# Fitting a nanobody to a YCII-related protein

A surface that mixes nonpolar and charged groups poses a double problem: a binder must cover the nonpolar parts closely without stranding a charge away from water or placing it beside a like charge. This site on a YCII-related domain-containing protein from Corynebacterium is such a surface. It is mostly helical, with tryptophan, alanine and leucine lying near acidic side chains and an arginine.

Target sequence: MKYFAVHYQYADESPEIVALRPVHREWLAALGAADQLVGSGPYTDGQGGALIIIRLPETATVSDAEELMDEDPFSREKALEGRSIREWNPVLNVFRSPDEDLN

Starting nanobody: DVQLVESGGGLVQPGGSLRLSCAASGRTAGILIMGWFRQAPGKEREFVVAITFGGSTKDAVSLEGRFTISRDNAKNTVYLQINSLRPEDTAVYYCASGRYLGRSSLPLPEGYDYWGQGTLVTVSS

In silico complex, binder last:
Amino acid sequence: MKYFAVHYQYADESPEIVALRPVHREWLAALGAADQLVGSGPYTDGQGGALIIIRLPETATVSDAEELMDEDPFSREKALEGRSIREWNPVLNVFRSPDEDLN
Amino acid sequence: DVQLVESGGGLVQPGGSLRLSCAASGRTAGILIMGWFRQAPGKEREFVVAITFGGSTKDAVSLEGRFTISRDNAKNTVYLQINSLRPEDTAVYYCASGRYLGRSSLPLPEGYDYWGQGTLVTVSS
């Protein structure tokens, strides 16, 4: 699998982001069920924005990740002030998958 | 696992219209794309049209916009509206679903994880 770090830029308390958040989360849930989402969440430092970690097949490029993230309601409705995507190597990952047993 | 069941195929006259349905069942939560392909006897499977979870569409340019896809998210069902039917549209029509691997993968059969058994459309003169 190839992983990508997606950084969203939007104002803290943006009315557009708040209004779109339910459909954005519905889309993220579909990505999670497809095993394409590793984790997602807003930054908590008051500057707004979010980090989303996704995964794609090993042959994927940043362009493929860009096309995937273009389907996010935030992107489709042009609610973001900016977005950047970089390949990421999860050398250490302790995030629990919903499907993993805890033994 | 996802199961896809196509319906609505049959015999139609040239110039007519037909609406195919594809109902998805099973582990449908992870379906990010659904698409239609077709295969005429002795030919390779050919891309027709696809739709994403968010509603973006892509169709085969060679089909001149005669094929329209729509999605009913509440029913996990997609529809294929086929207009101005021609004898060369005679084929088995397959529904497919999968993860979304980028727009360039939508026309590619390898971009889909699950396939229906197909429904036959016959256009007779």

All structures and binding outcomes here are computer predictions, based on how a model rates the interface, and none is measured. Each mutant is made from the template, the best design so far, and compared with it. Numbering is sequential along each chain rather than by an antibody scheme, and the binder's recognition loops are called CDR1, CDR2 and CDR3.

## The target's helices and the loops facing them

What happens when binder leucine 32, in CDR1, is changed to phenylalanine? The mutant scores far below the template. Leu32 rests against target Ala30 and Leu31. The ring keeps those contacts and extends to target Trp27 and Leu68, while binder Arg99 gains contact with target Ala34. The added contacts do not explain the drop, though the larger, flatter side chain may fit the space poorly.

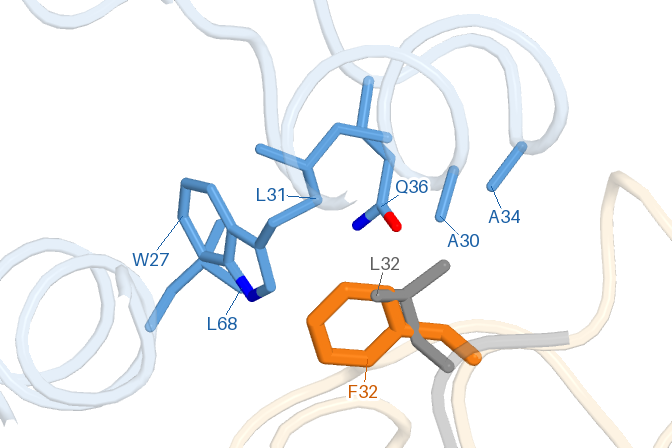
Leucine 32 to phenylalanine, with the old side chain gray, the new one orange, and target residues including Trp27, Ala30, Leu31 and Leu68 blue. Each close-up shows one of several predicted models, with close polar atoms joined by dashes; a bond that most other predictions lack is treated as absent in the text.

How does glycine 102 to asparagine fare in the binder's CDR3? It scores about level with the template, so glycine stays. Gly102 only grazes target Asp64 and Glu67, whereas the new amide hydrogen bonds to Asp64. Elsewhere, the backbone hydrogen bond to target Gln36 passes from binder Tyr100 to Arg99, binder Gly54 gains one to target Glu71, and binder Leu32 loses touch with target Leu31. The gains and losses may cancel.

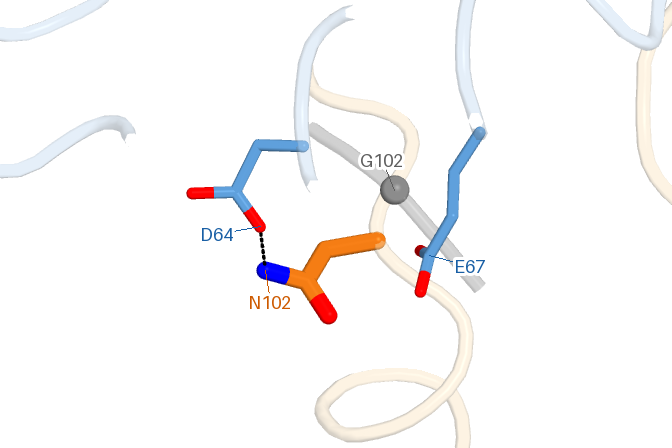
Glycine 102 to asparagine, beside target Asp64 and Glu67.

What does phenylalanine 53 to asparagine do in the binder's CDR2? The calculation disfavors it. Phe53 lies against target Trp27 and Ala30, which asparagine hardly reaches, and binder Arg99 also loses its packing against target Gln36. A polar amide is probably a poor partner for this nonpolar patch of indole ring and methyl group.

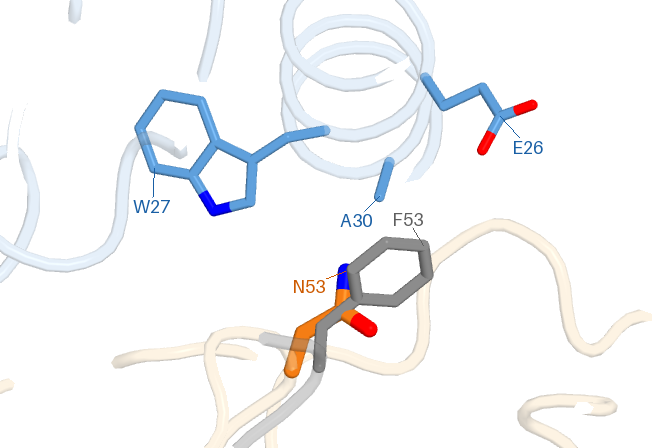
Phenylalanine 53 to asparagine, with target Glu26, Trp27 and Ala30.

How does the binder's CDR1 respond to glycine 30 to methionine? This mutation is strongly disfavored. Gly30 just brushes target Ala30, Ala33 and Ala34, and with methionine the model finds no reliable placement for the binder. Glycine may suit this spot because it takes little room, or because it allows backbone angles that other residues resist.

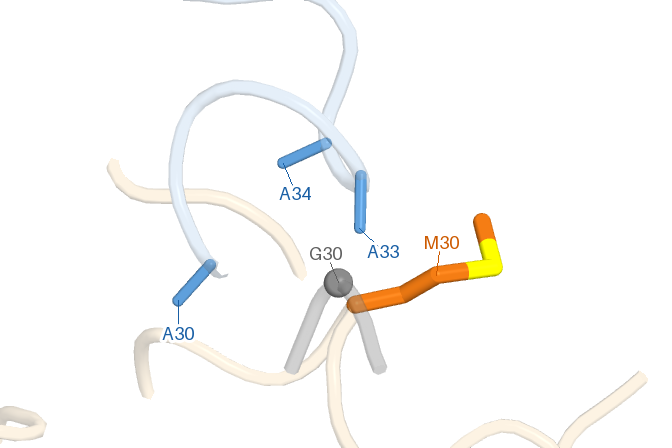
Glycine 30 to methionine, near target Ala30, Ala33 and Ala34.

## CDR3 along target Gln36 and Glu67

What follows from changing binder arginine 99 to lysine? The calculation sees little difference, and arginine is retained. Arg99 leans on Gln36 in a target loop. Lysine preserves that contact and the positive charge, and also meets target Ala34 and hydrogen bonds to its backbone. That bond brings no clear gain, perhaps because it merely replaces bonds to water.

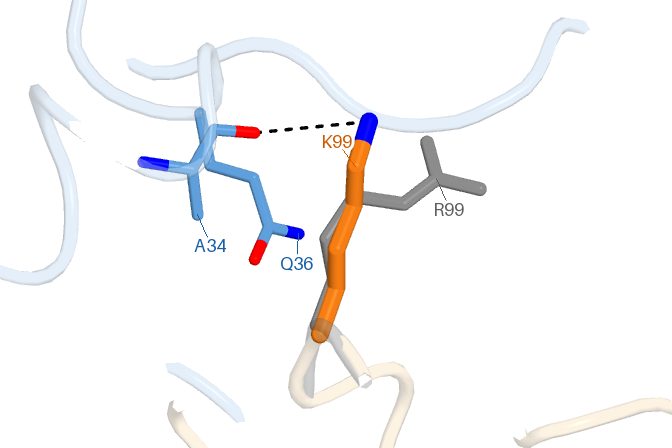
Arginine 99 to lysine, with target Ala34 and Gln36.

Where does binder serine 104 to aspartate leave the design? It scores below the template. Ser104 makes a backbone hydrogen bond with target Glu67. In the mutant that bond is gone and the aspartate sits close to the glutamate, so repulsion between negative charges is a likely cause.

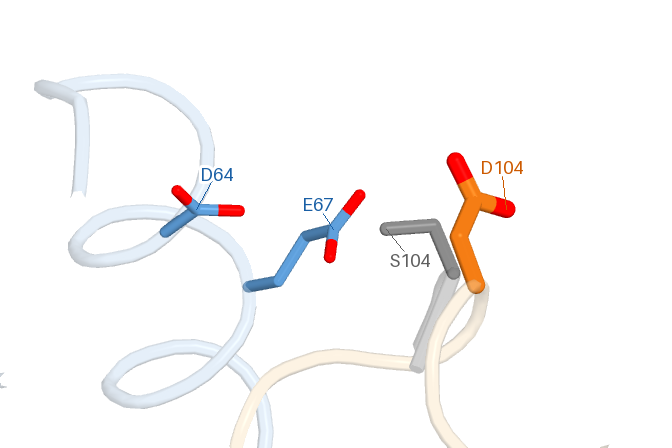
Serine 104 to aspartate, beside target Asp64 and Glu67.

What is the effect of binder tyrosine 100 to serine? The mutant is disfavored. Tyr100 packs against target Leu68 and Glu71 and makes a backbone hydrogen bond to target Gln36, while serine has only faint contact with Gln36 and Leu68. Binder Leu32 and Arg99 pick up target Ala34, and binder Ser104 gains a hydrogen bond to target Glu67, but these apparently cannot replace what the broad aromatic residue provides.

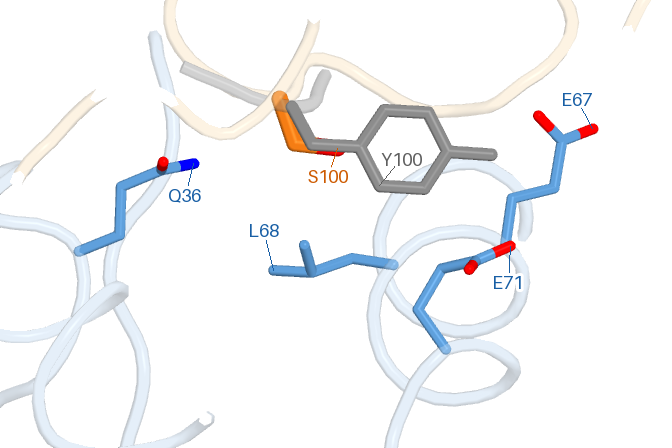
Tyrosine 100 to serine, among target Gln36, Glu67, Leu68 and Glu71.

## The alanine patch and the target loop at Pro57

How does glycine 30 to isoleucine fare in the binder's CDR1? It falls far below the template. Glycine's light touch on target Ala30, Ala33 and Ala34 gives way to a complex too uncertain to interpret. Branched isoleucine and flexible methionine behave alike, which suggests that nearby alanines are not enough to make a home for a large hydrophobic group.

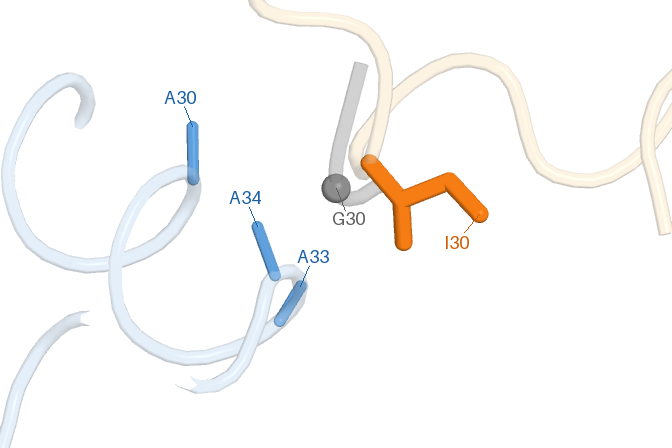
Glycine 30 to isoleucine, near target Ala30, Ala33 and Ala34.

What does leucine 101 to phenylalanine do in the binder's CDR3? It scores above the template and is carried forward. Leu101 contacts target Pro57, and the ring spans both Pro57 and Gln36. Binder Arg99 shifts its packing from target Gln36 to Ala34, which binder Leu32 now touches too. Aromatic faces often pair well with proline rings and flat amides, so better coverage of these loop residues plausibly explains the gain.

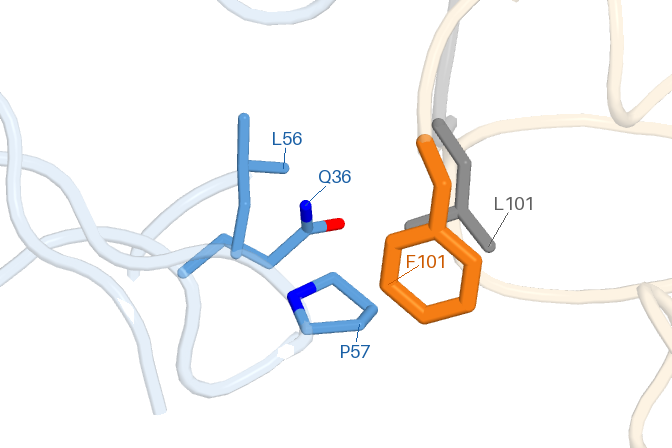
Leucine 101 to phenylalanine, with target Gln36, Leu56 and Pro57.

## CDR2 beside target Glu71 and Arg76

With Phe101 in place, what comes of binder serine 56 to glutamate? The calculation favors it, and this mutant becomes the template. Ser56 at this stage hydrogen bonds to target Glu71 and Arg76. Glutamate instead forms a salt bridge with Arg76, and binder Phe53 gains a backbone hydrogen bond to Glu71. The likely benefit is a pairing of opposite charges that still leaves Glu71 with partners.

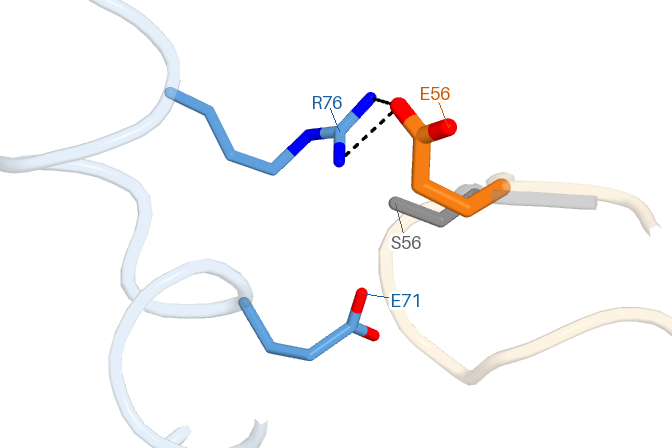
Serine 56 to glutamate, beside target Glu71 and Arg76.

## CDR1 against the alanine-rich helix

How does the template, now carrying Phe101 and Glu56, respond to leucine 32 to arginine? The mutant scores far below it. Binder Leu32 nestles against target Ala30, Leu31 and Ala34, and with arginine no dependable arrangement of the complex emerges. A long, charged side chain is presumably costly to bury among groups that offer no countercharge.

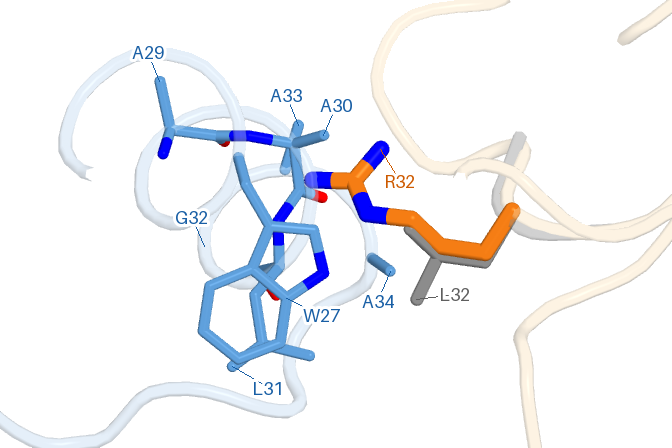
Leucine 32 to arginine, overlaid on the template's pose, with target residues including Trp27, Ala30, Leu31 and Ala34.

What about binder leucine 32 to tyrosine? This is heavily disfavored as well. Leucine's packing against target Ala30, Leu31 and Ala34 is replaced by an uncertain placement, so no new contacts can be trusted. Taken with the phenylalanine mutant, the result suggests that an aromatic ring is too bulky or too rigid here.

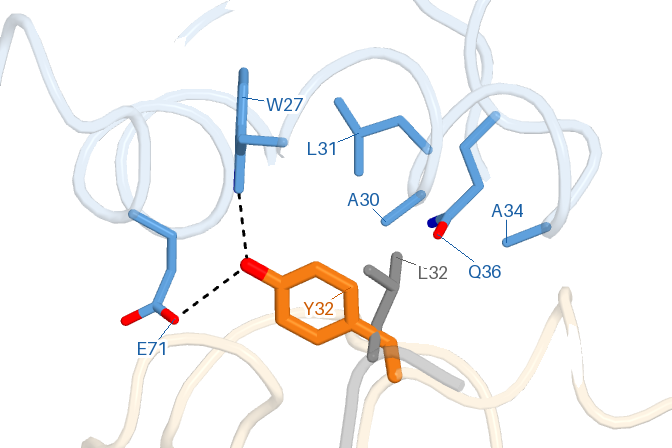
Leucine 32 to tyrosine, with target residues including Ala30, Leu31, Ala34 and Gln36.

Where does binder glycine 30 to asparagine land? It scores below the template. Asparagine settles against target Ala33 and Ala34, which glycine only skims, so lost contact is not the explanation. The penalty is milder than those of methionine and isoleucine against the earlier template, consistent with a tight space or with a backbone shape that asparagine can partly accommodate.

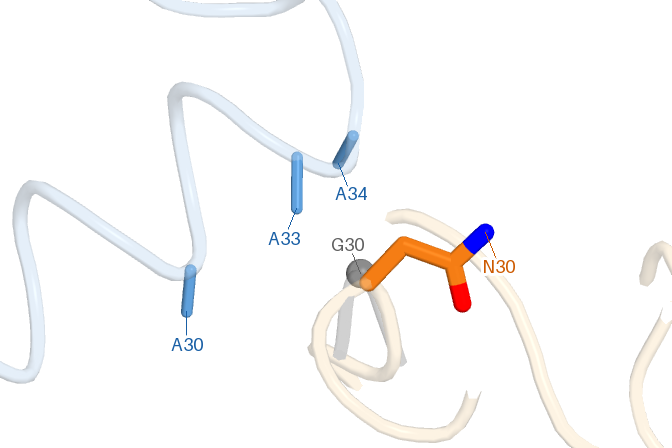
Glycine 30 to asparagine, near target Ala30, Ala33 and Ala34.

What happens on changing binder leucine 32 to glycine? The calculation strongly disfavors it. The side chain that meets target Ala30, Leu31 and Ala34 is removed, and the model cannot place the binder with confidence. Since crowding cannot account for this result, leucine appears to supply packing that the interface depends on.

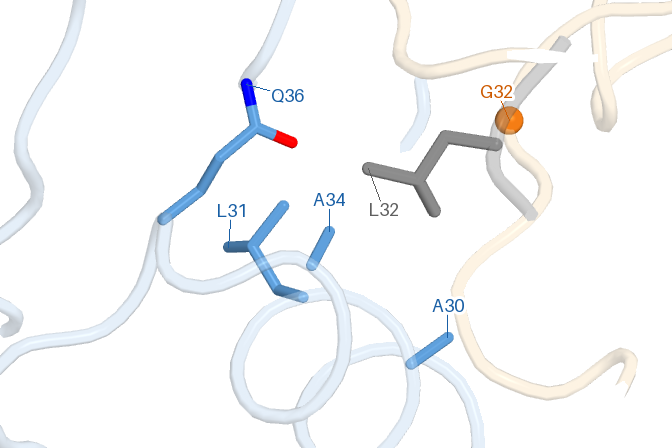
Leucine 32 to glycine, with target Ala30, Leu31, Ala34 and Gln36.

## Around target Trp27, Glu71 and Glu67

How does glycine 54 to leucine fare in the binder's CDR2? It comes out below the template. The Gly54 backbone hydrogen bonds to target Glu71 and Arg76, whereas leucine lies against target Trp27 and Pro73. Binder Phe53 also loses its backbone bond to Glu71, and contacts shift as far away as binder Phe101, which trades target Gln36 for Leu56. The new packing seems not to repay the disturbed hydrogen bonds.

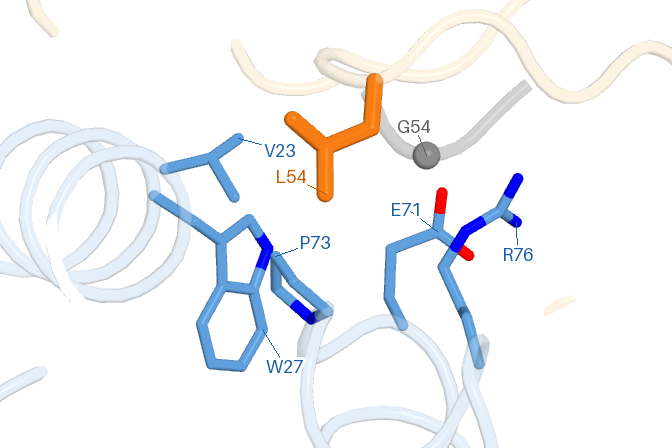
Glycine 54 to leucine, among target Val23, Trp27, Glu71, Pro73 and Arg76.

What is the effect of binder phenylalanine 53 to isoleucine, next door? The mutant scores roughly even with the template, and phenylalanine stays. Phe53 covers target Trp27 and Ala30 and makes a backbone bond to target Glu71, while isoleucine scarcely meets any of them. The contacts do not explain the tie. Because asparagine also loses contact but is disfavored, nonpolar character may matter more here than the ring itself.

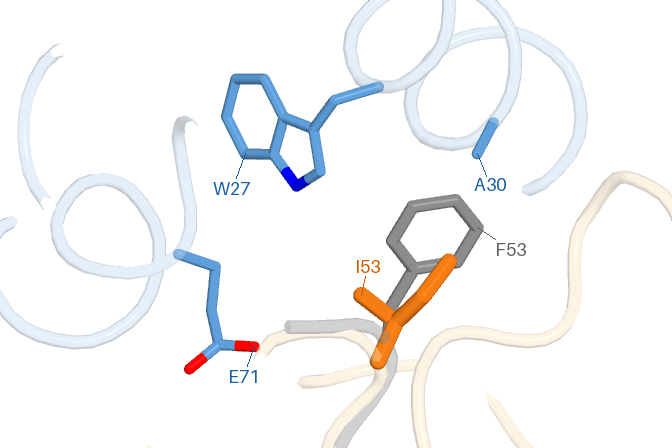
Phenylalanine 53 to isoleucine, with target Trp27, Ala30 and Glu71.

What does arginine 103 to lysine do in the binder's CDR3? The calculation has no clear preference, so arginine remains. Both residues rest against target Glu67 and make a backbone hydrogen bond to it. Keeping that bond and a long, positive side chain probably makes them interchangeable.

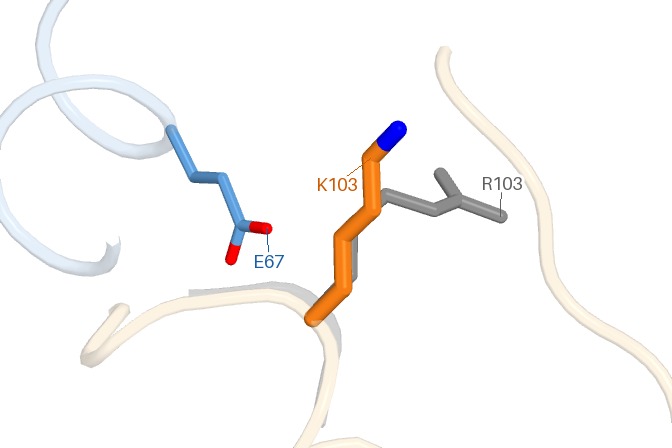
Arginine 103 to lysine, beside target Glu67.

## The interface as a whole

The best design carries two mutations, leucine 101 to phenylalanine and serine 56 to glutamate. It scores far above the starting nanobody, and its interface is predicted with confidence.

Final sequence: DVQLVESGGGLVQPGGSLRLSCAASGRTAGILIMGWFRQAPGKEREFVVAITFGGETKDAVSLEGRFTISRDNAKNTVYLQINSLRPEDTAVYYCASGRYFGRSSLPLPEGYDYWGQGTLVTVSS

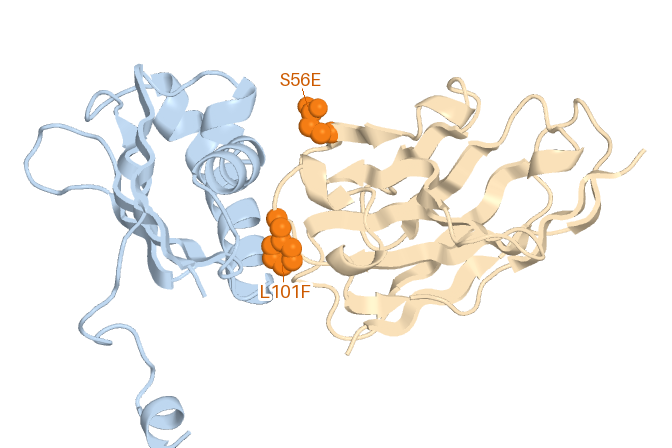
The final complex, with the target pale blue, the binder pale orange, and binder Glu56 and Phe101 as orange spheres.

In the binder's CDR1, the predictions favor a close fit to the target's alanine-rich helix, with glycine at position 30 and leucine at 32. Every side chain tried at 30 is disfavored, and aromatic rings, arginine and glycine at 32 all carry large penalties.

In CDR2, they favor a nonpolar residue at 53 near target Trp27, glycine at 54 with its backbone bonds to target Glu71 and Arg76, and glutamate at 56 to pair with Arg76. Binder Thr52 also hydrogen bonds to Glu71, although no mutant tests its importance.

In CDR3, they favor tyrosine at 100 against target Leu68 and Glu71, and phenylalanine at 101 against target Gln36 and Pro57. Arginine and lysine serve about equally at 99 and 103, as do glycine and asparagine at 102.

Beyond leaving CDR1 intact, the predictions argue against a polar amide at binder position 53, bulk at 54, a small residue at 100, and a negative charge at 104 next to target Glu67. They favor matching each side chain's size and charge to its own patch of the target over simply adding contacts.